# Mutating a nanobody against CheD

Target, probable chemoreceptor glutamine deamidase CheD from Spongiibacter: MNTGRSPTSGVYRQPRREPCDEYPNIHRHWDSSHGVFAARVLPGQYYVTDRPDEMISTLLGSCIAACIRDPAVRVGGLNHFMLPDGEGDLDGLASRYGVHAMEHLINDILKRGGRRDRLEIKLFGGGRILSGLSDVGEKNIRFVREFIRVEGYGITAEDLGGEFSRKIHYFPATGRVLVKRLPASRANEVVQEEVCYERSIRKTAVSDDIELFD

Starting nanobody, numbered sequentially: QVQLVESGGGSVQAGGSLRLSCAASGYTSSIVTMGWFRQAPGKEREGVAALRTRSGNTYYADSVKGRFTVSLDNAKNTVYLQMNSLKPEDTALYYCAASDWEDSDTEPLFYFDYWGQGTQVTVSA

Predicted structure:
């Protein structure tokens, strides 16, 4: 059986970036530090893979990354989401947005042969990077914990909360997650990206376009 | 951006002790795991001991449990390996390693980006 690892001494040149037909907005590149291809997931995106030579990377402030796989068939993925801010009727819309983000990731895993009763789930993010001004991270954590509980899933590992942002590398083939806490100097970039993301989902969620959720 | 320098290697008779030191410099505040590896001639490099810097949790290979102790001096950014009851099979080049990545697994599987040059330990019968 050919594992495809030998002869991978091609460290002298960067491998070509492969296109991704099912996820056209996902940027993929060779990561020489980890010896695998890396798919970069931005806020509001998700990505599922069955490739053994691939990891999924994302940056998290107050957003959640759910890292989900079926270890029996080695299919897994990662989403990156947050709830839009809202009160009253908008709280119901925010919950539907969060359910949508989780179900799309899970359904793509199921389409590739995964089974709900085998899912391994690891959760990351939900930081309070705008200290004193926002409980967005805590709302995101509360939502995802409740989703997992209500749906009858289990949490295999987690790194949630705190007052720092994170960089995540998720290896769906093994279930391994590497987490790096980022220095405070990176906080402004992560915050700006999250603010832009929140505004876009809030604007879309309150429009007359109900196809946002399907 | 992290440099690791080992010291404290040398020769000792079986049953003796040595203490290895590894001084870290550069961006040391981001380091979350430090550990020791060894490589004997003709063998693959193997993990010996590791320490998570924030929790203080320690991990040991079965072959050294009870004989070796890993510890950290945060003020000096220095990790130590106290090696007691040394055996000839402990003879190897010992490497310090560090990572600024935490691993989600409960097994002591550490990803290490930074490596020292190694310090020789020789244990005579």
């Amino acid at each position: 059986m050919n594992t495809g690892r030998s002869p991978t001494s091609g460290v002298y040149r960067q491998p070509r970036r492969e296109p991704c037909d099912e996820y056209p907005n996902i940027h993929r590149h060779w990561d020489s530090s980890h010896g695998v291809f890396a798919a970069r997931v931005l806020p509001g995106q998700y990505y599922v893979t069955d490739r053994p030579d691939e990891m999924i990377s994302t940056l998290l402030g107050s957003c959640i990354a759910a890292c989900i796989r079926d270890p029996a068939v080695r299919v897994g993925g990662l989403n990156h989401f947050m709830l839009p801010d809202g009160e009253g009727d908008l709280d119901g819309l925010a919950s539907r947005y969060g359910v949508h983000a989780m179900e799309h990731l899970i359904n793509d895993i199921l389409k590739r042969g995964g089974r709900r009763d085998r899912l391994e789930i690891k959760l990351f993010g939900g930081g309070r990077i705008l200290s004193g001004l926002s409980d967005v991270g805590e709302k995101n954590i509360r939502f995802v914990r409740e989703f997992i509980r209500v749906e009858g899933y289990g949490i295999t590992a987690e790194d949630l909360g705190g007052e720092f942002s994170r960089k995540i590398h998720y290896f769906p083939a093994t279930g391994r997650v590497l987490v790096k806490r980022l220095p405070a100097s990176r906080a402004n970039e992560v915050v700006q990206e999250e603010v832009c993301y929140e505004r876009s989902i809030r604007k879309t969620a309150v429009s007359d376009d109900i196809e946002l959720f399907d | 951006q992290v440099q690791l320098v080992e010291s404290g290697g040398g020769s000792v008779q079986a049953g003796g002790s040595l203490r290895l030191s590894c001084a870290a410099s550069g961006y040391t505040s981001s380091i979350v795991t430090m550990g020791w590896f060894r490589q004997a001639p003709g063998k693959e490099r193997e993990g010996v001991a590791a320490l998570r810097t924030r929790s203080g949790n320690t991990y040991y290979a079965d072959s050294v449990k009870g004989r070796f102790t890993v510890s950290l001096d945060n003020a000096k950014n220095t990790v130590y390996l106290q090696m007691n009851s040394l055996k000839p099979e402990d003879t190897a080049l010992y490497y310090c390693a560090a990572s600024d990545w935490e691993d989600s697994d409960t097994e002591p599987l550490f990803y290490f980006d930074y490596w020292g040059q190694g310090t020789q330990v020789t244990v005579s019968a």

All structures and binding changes here come from computation, not measurement.

## T to I at position 33, D to E at 100, F to Y at 110

Problem: Binder T33 has no steady contact, D100 salt-bridges target K180, and F110 grazes target R176. Do these mutations favour complex formation?

Solution: It is predicted to be strongly favoured, and this mutant becomes the parent sequence. In a shifted pose, E100 keeps the bridge, Y110 packs against target F171, R176 and L178, and binder D105 gains a bridge to R176. These additions may explain the gain.

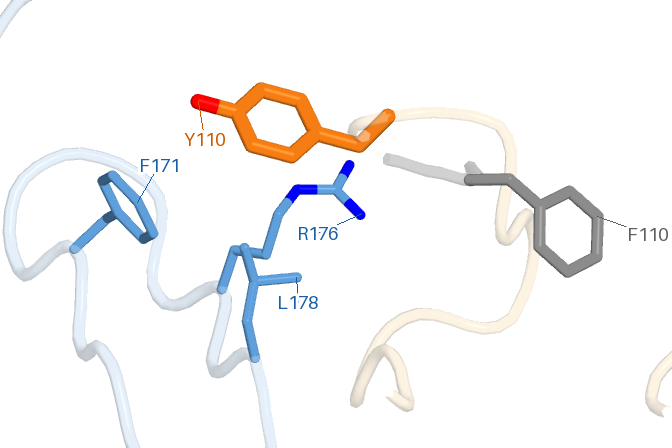
F to Y at position 110 (old gray, new orange), with target F171, R176 and L178 (blue). Throughout, dashed lines are the polar contacts of just the one model drawn; a bond that most other predictions lack is treated as absent in the text.

## S to T at position 99, E to D at 107, F to Y at 112

Problem: Of these binder residues, only E107 brushes the target, at R176. Does the grip strengthen or weaken?

Solution: The modelled grip strengthens, and these mutations carry forward. The pose shifts, but no new contact explains the gain.

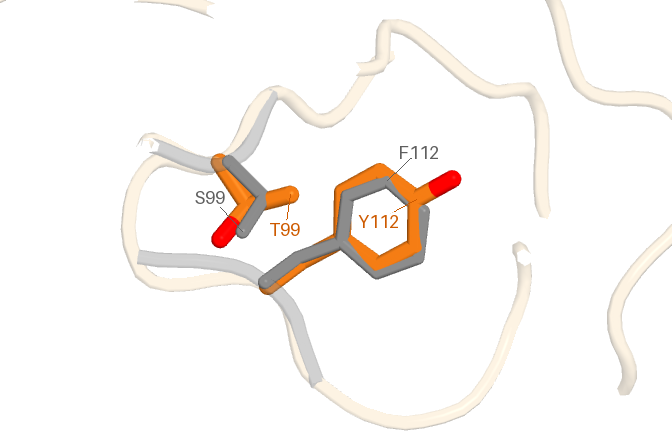
F to Y at position 112 and S to T at 99, with the old binder overlaid on the new pose.

## R to H at position 54, Y to D at 110 and 111

Problem: Binder R54 touches target R181, while the tyrosines cover target H34, R176 and L178. Would this mature affinity?

Solution: No, predicted affinity erodes sharply. No reliable pose emerges, though aspartates plausibly cannot replace aromatic packing.

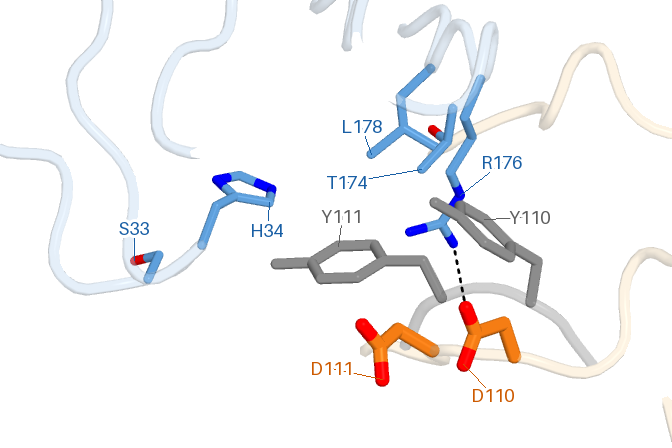
Y to D at positions 110 and 111, with target H34, R176 and L178.

## R to Y at position 52, R to K at 54, S to H at 104, D to F at 105

Problem: Binder R52 lacks steady contacts, R54 meets target R181, S104 hydrogen-bonds target K122 and V177, and D105 bridges target K122 and R176. What's the likely effect?

Solution: A large predicted loss in binding. H104 bonds to target D159 and F105 touches target A157, probably poor compensation for serine's side-chain bonds and two salt bridges.

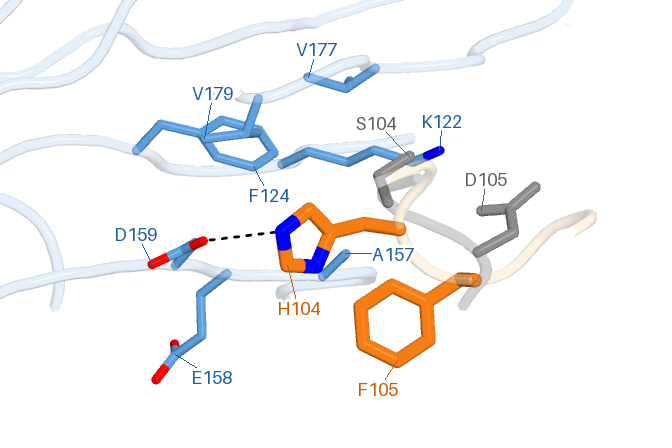
S to H at position 104 and D to F at 105, with target K122, A157 and D159.

## S to G at position 104, Y to W at 110 and 114

Problem: Binder S104 bonds to target K122 and V177, Y110 rests on target R176 and L178, and Y114 has no steady partner. Is complex formation favoured?

Solution: Disfavoured, by prediction. W110 touches more residues, but G104 keeps only its backbone bond and binder D103 loses its bridge to target R176. The polar losses may outweigh the packing.

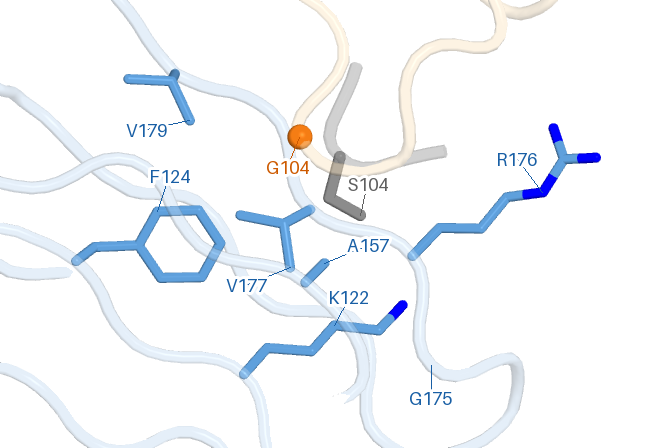
S to G at position 104, with target K122 and V177.

## E to Q at position 100, E to M at 102, D to W at 103, D to Y at 113

Problem: These binder residues engage target K180, V179, R176 and R5, respectively. Does the grip tighten or loosen?

Solution: It is expected to loosen greatly. The pose is uncertain, but removing four acids, two of them in salt bridges, probably suits this basic surface poorly.

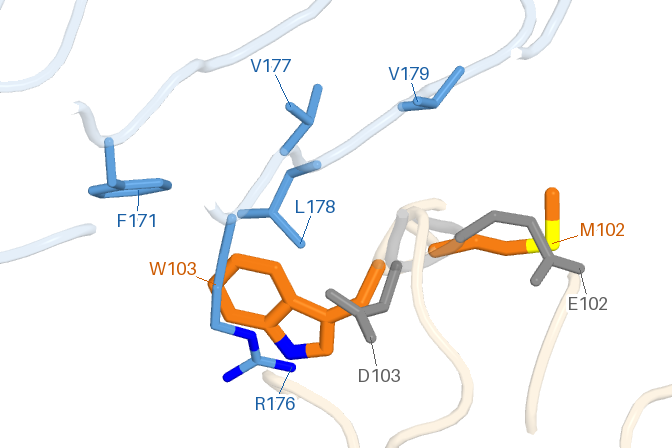
D to W at position 103 and E to M at 102, with target R176 and V179.

## S to H at position 104, D to N at 105, Y to R at 111, D to K at 113

Problem: Binder S104 and D105 hold target K122, R176 and V177; Y111 contacts target H34 and L178; D113 reaches target R5. Is this affinity-maturing?

Solution: No, computed affinity falls steeply. H104 bonds to target D159, but N105 forms no salt bridges, R111 leaves L178, and K113 disengages. Added positive charge may also repel the basic surface.

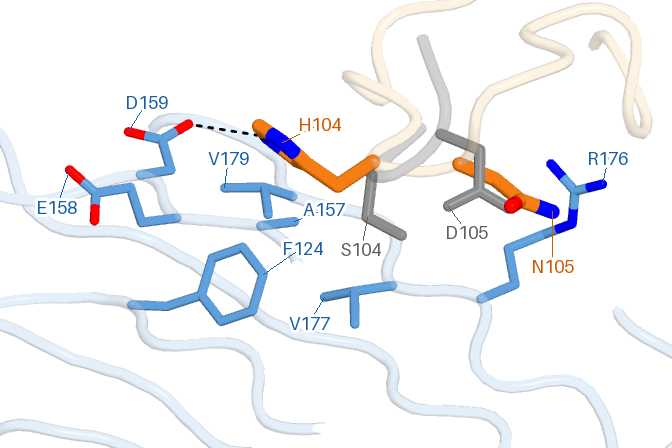
S to H at position 104 and D to N at 105, with target F124, D159 and R176.

## E to Q at position 102, S to A at 104, Y to K at 110, Y to W at 114

Problem: Binder E102 bonds to target V179, and S104 to target K122 and V177. Y110 covers target R176 and L178; Y114 lacks steady contacts. What effect is likely?

Solution: Much weaker predicted binding. A104 lacks the hydroxyl, K110 touches only the like-charged R176, and binder D105 loses its bridge there. Each could contribute.

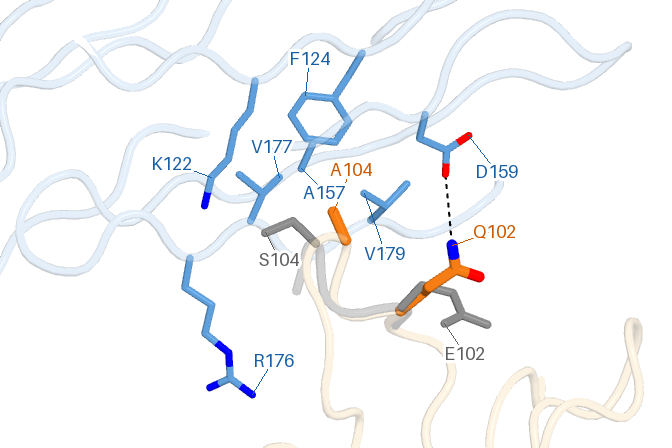
S to A at position 104 and E to Q at 102, with target F124, V177 and V179.

## S to G at position 30, R to Y at 52, E to L at 102, T to G at 106

Problem: Among these binder residues, only E102 has a steady contact, a backbone bond with target V179. Is complex formation favoured or disfavoured?

Solution: Favoured in the model, giving a new parent sequence. L102 keeps that bond, and the contacts leave the gain unexplained.

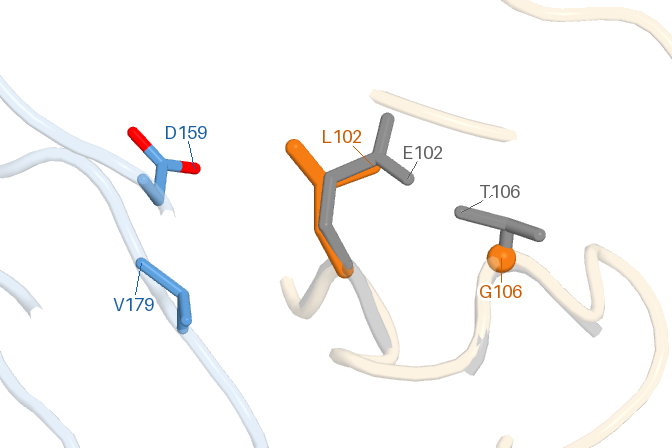
E to L at position 102 and T to G at 106, with target D159 and V179.

## E to Q at position 100, D to E at 105, Y to H at 111

Problem: Binder E100 bridges target K180, D105 bridges target K122 and R176, and Y111 lies against target H34 and L178. Is the grip stronger or weaker?

Solution: Weaker, as modelled. The K180 and R176 bridges disappear and H111 retains only L178, which together probably explains the decline.

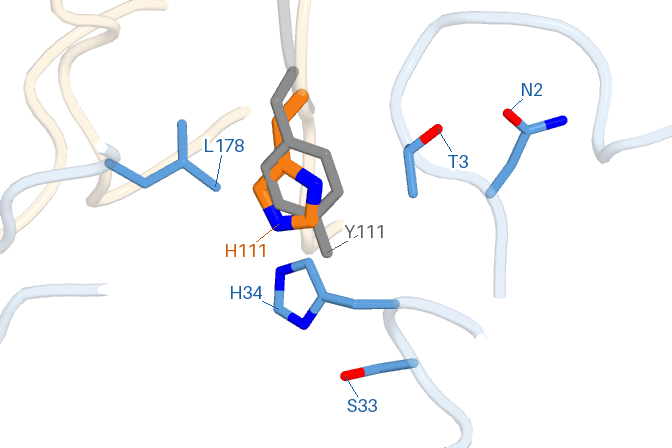
Y to H at position 111, with target H34 and L178.

## G to S at position 30, N to D at 57, L to E at 102

Problem: Binder G30 and N57 lack steady contacts; L102 pairs with target V179 through the backbone. Does affinity mature?

Solution: No, predicted affinity stays about flat, and the parent sequence stands. E102 keeps the pairing. Since two mutations are reversions, the earlier gain may stem from binder Y52 or G106.

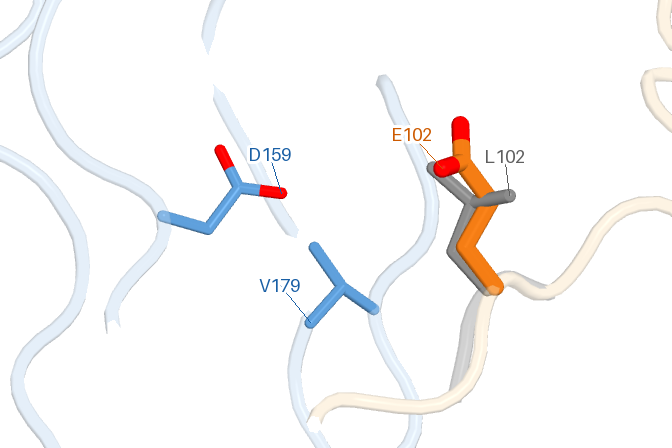
L to E at position 102, with target D159 and V179.

## W to E at position 101, S to Y at 104, D to Q at 105, Y to W at 110

Problem: Binder W101 spans target K167, H169 and L178 through K180; the others contact target K122 and R176 through L178. What's the likely result?

Solution: A large computed loss in binding. Despite new hydrogen bonds, E101 packs against L178 alone, Y104 leaves K122, and Q105 makes no salt bridges. Stripping several anchors is the likely cause.

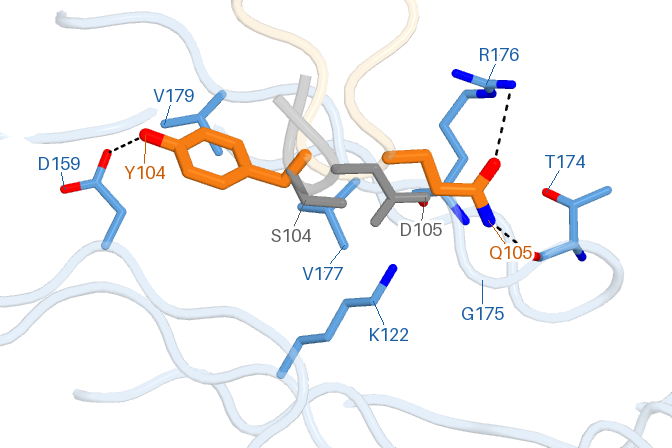
S to Y at position 104 and D to Q at 105, with target D159, T174 and R176.

## Y to I at position 27, S to W at 104, Y to N at 111

Problem: Binder Y27 has no steady partner, S104 bonds to target K122 and V177, and Y111 covers target H34 and L178. Is association favoured?

Solution: It is predicted to be heavily disfavoured. W104 packs widely but loses K122, N111 leaves L178, and binder D105 releases target R176. Bulk at 104 may displace the loop.

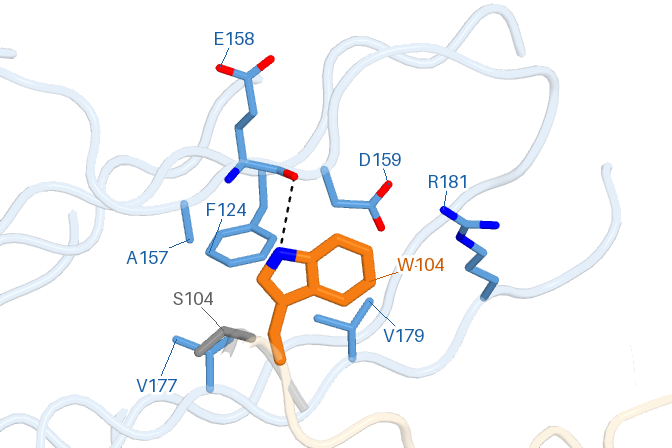
S to W at position 104, with target F124, E158 and D159.

## Y to M at position 27, S to K at 104, Y to T at 111

Problem: Again, binder S104 holds target K122 and V177, Y111 meets target H34 and L178, and Y27 holds nothing steadily. How does the grip respond?

Solution: The predicted grip weakens greatly. K104 bridges target D159, apparently too little to offset T111's scant packing and binder D105's lost bridge to target R176.

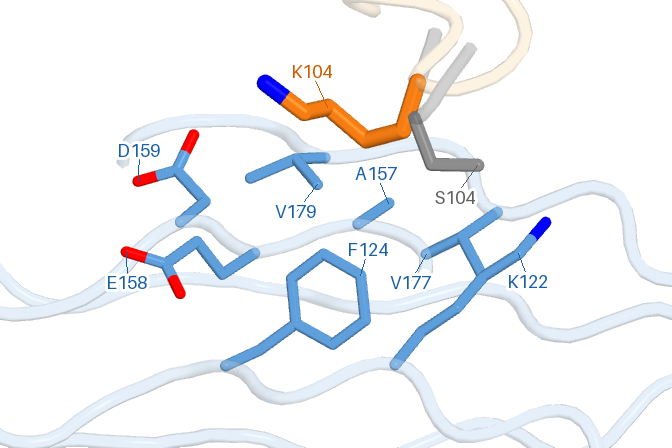
S to K at position 104, with target K122, F124 and D159.

## Y to F at position 27, L to Y at 102, S to I at 104, D to Y at 107

Problem: Binder Y27 lacks steady contacts, L102 and S104 bond to target V179, V177 and K122, and D107 skims target R176. Would affinity mature?

Solution: No, modelled affinity erodes. Y102 bonds to target D159 and R181, and I104 adds packing, but the pose shifts and binder D105 and Y110 both lose R176, probably a costlier change.

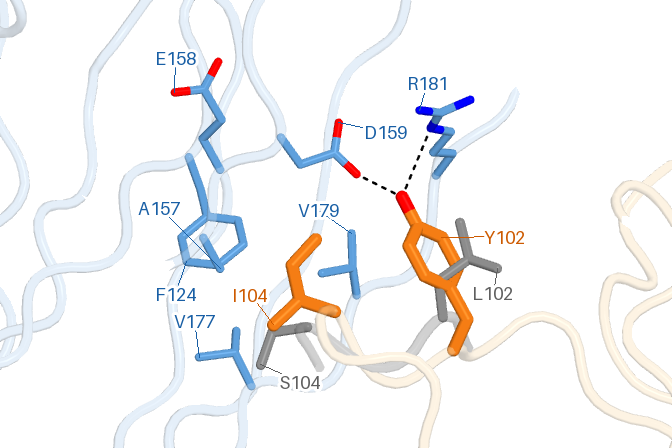
S to I at position 104 and L to Y at 102, with target F124, D159 and R181.

## What the target wants

The best design combines the first, second and ninth mutants: QVQLVESGGGSVQAGGSLRLSCAASGYTSGIVIMGWFRQAPGKEREGVAALYTRSGNTYYADSVKGRFTVSLDNAKNTVYLQMNSLKPEDTALYYCAATEWLDSDGDPLYYYDYWGQGTQVTVSA

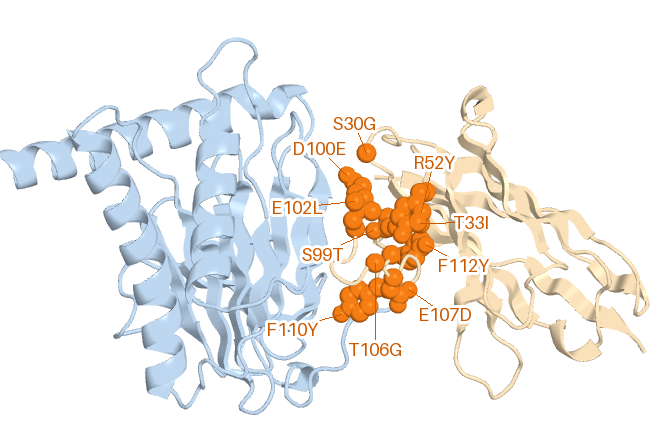
The final complex, target pale blue and binder pale orange, with mutated side chains as orange spheres.

The predictions favour a CDR3 loop whose backbone at 102 and 104 pairs with target V179 and V177; either leucine or glutamate serves at 102. Binder acids E100, D103 and D105 meet target K180, R176 and K122, while binder aromatics W101, Y110 and Y111 surround target L178. Small, hydrogen-bonding serine appears preferred at 104: every mutant replacing it fares worse, though none changes it alone.

The predictions argue against neutralising those acids, trading the aromatics for small or charged residues, or adding contacts near target D159 at the expense of K122 and R176.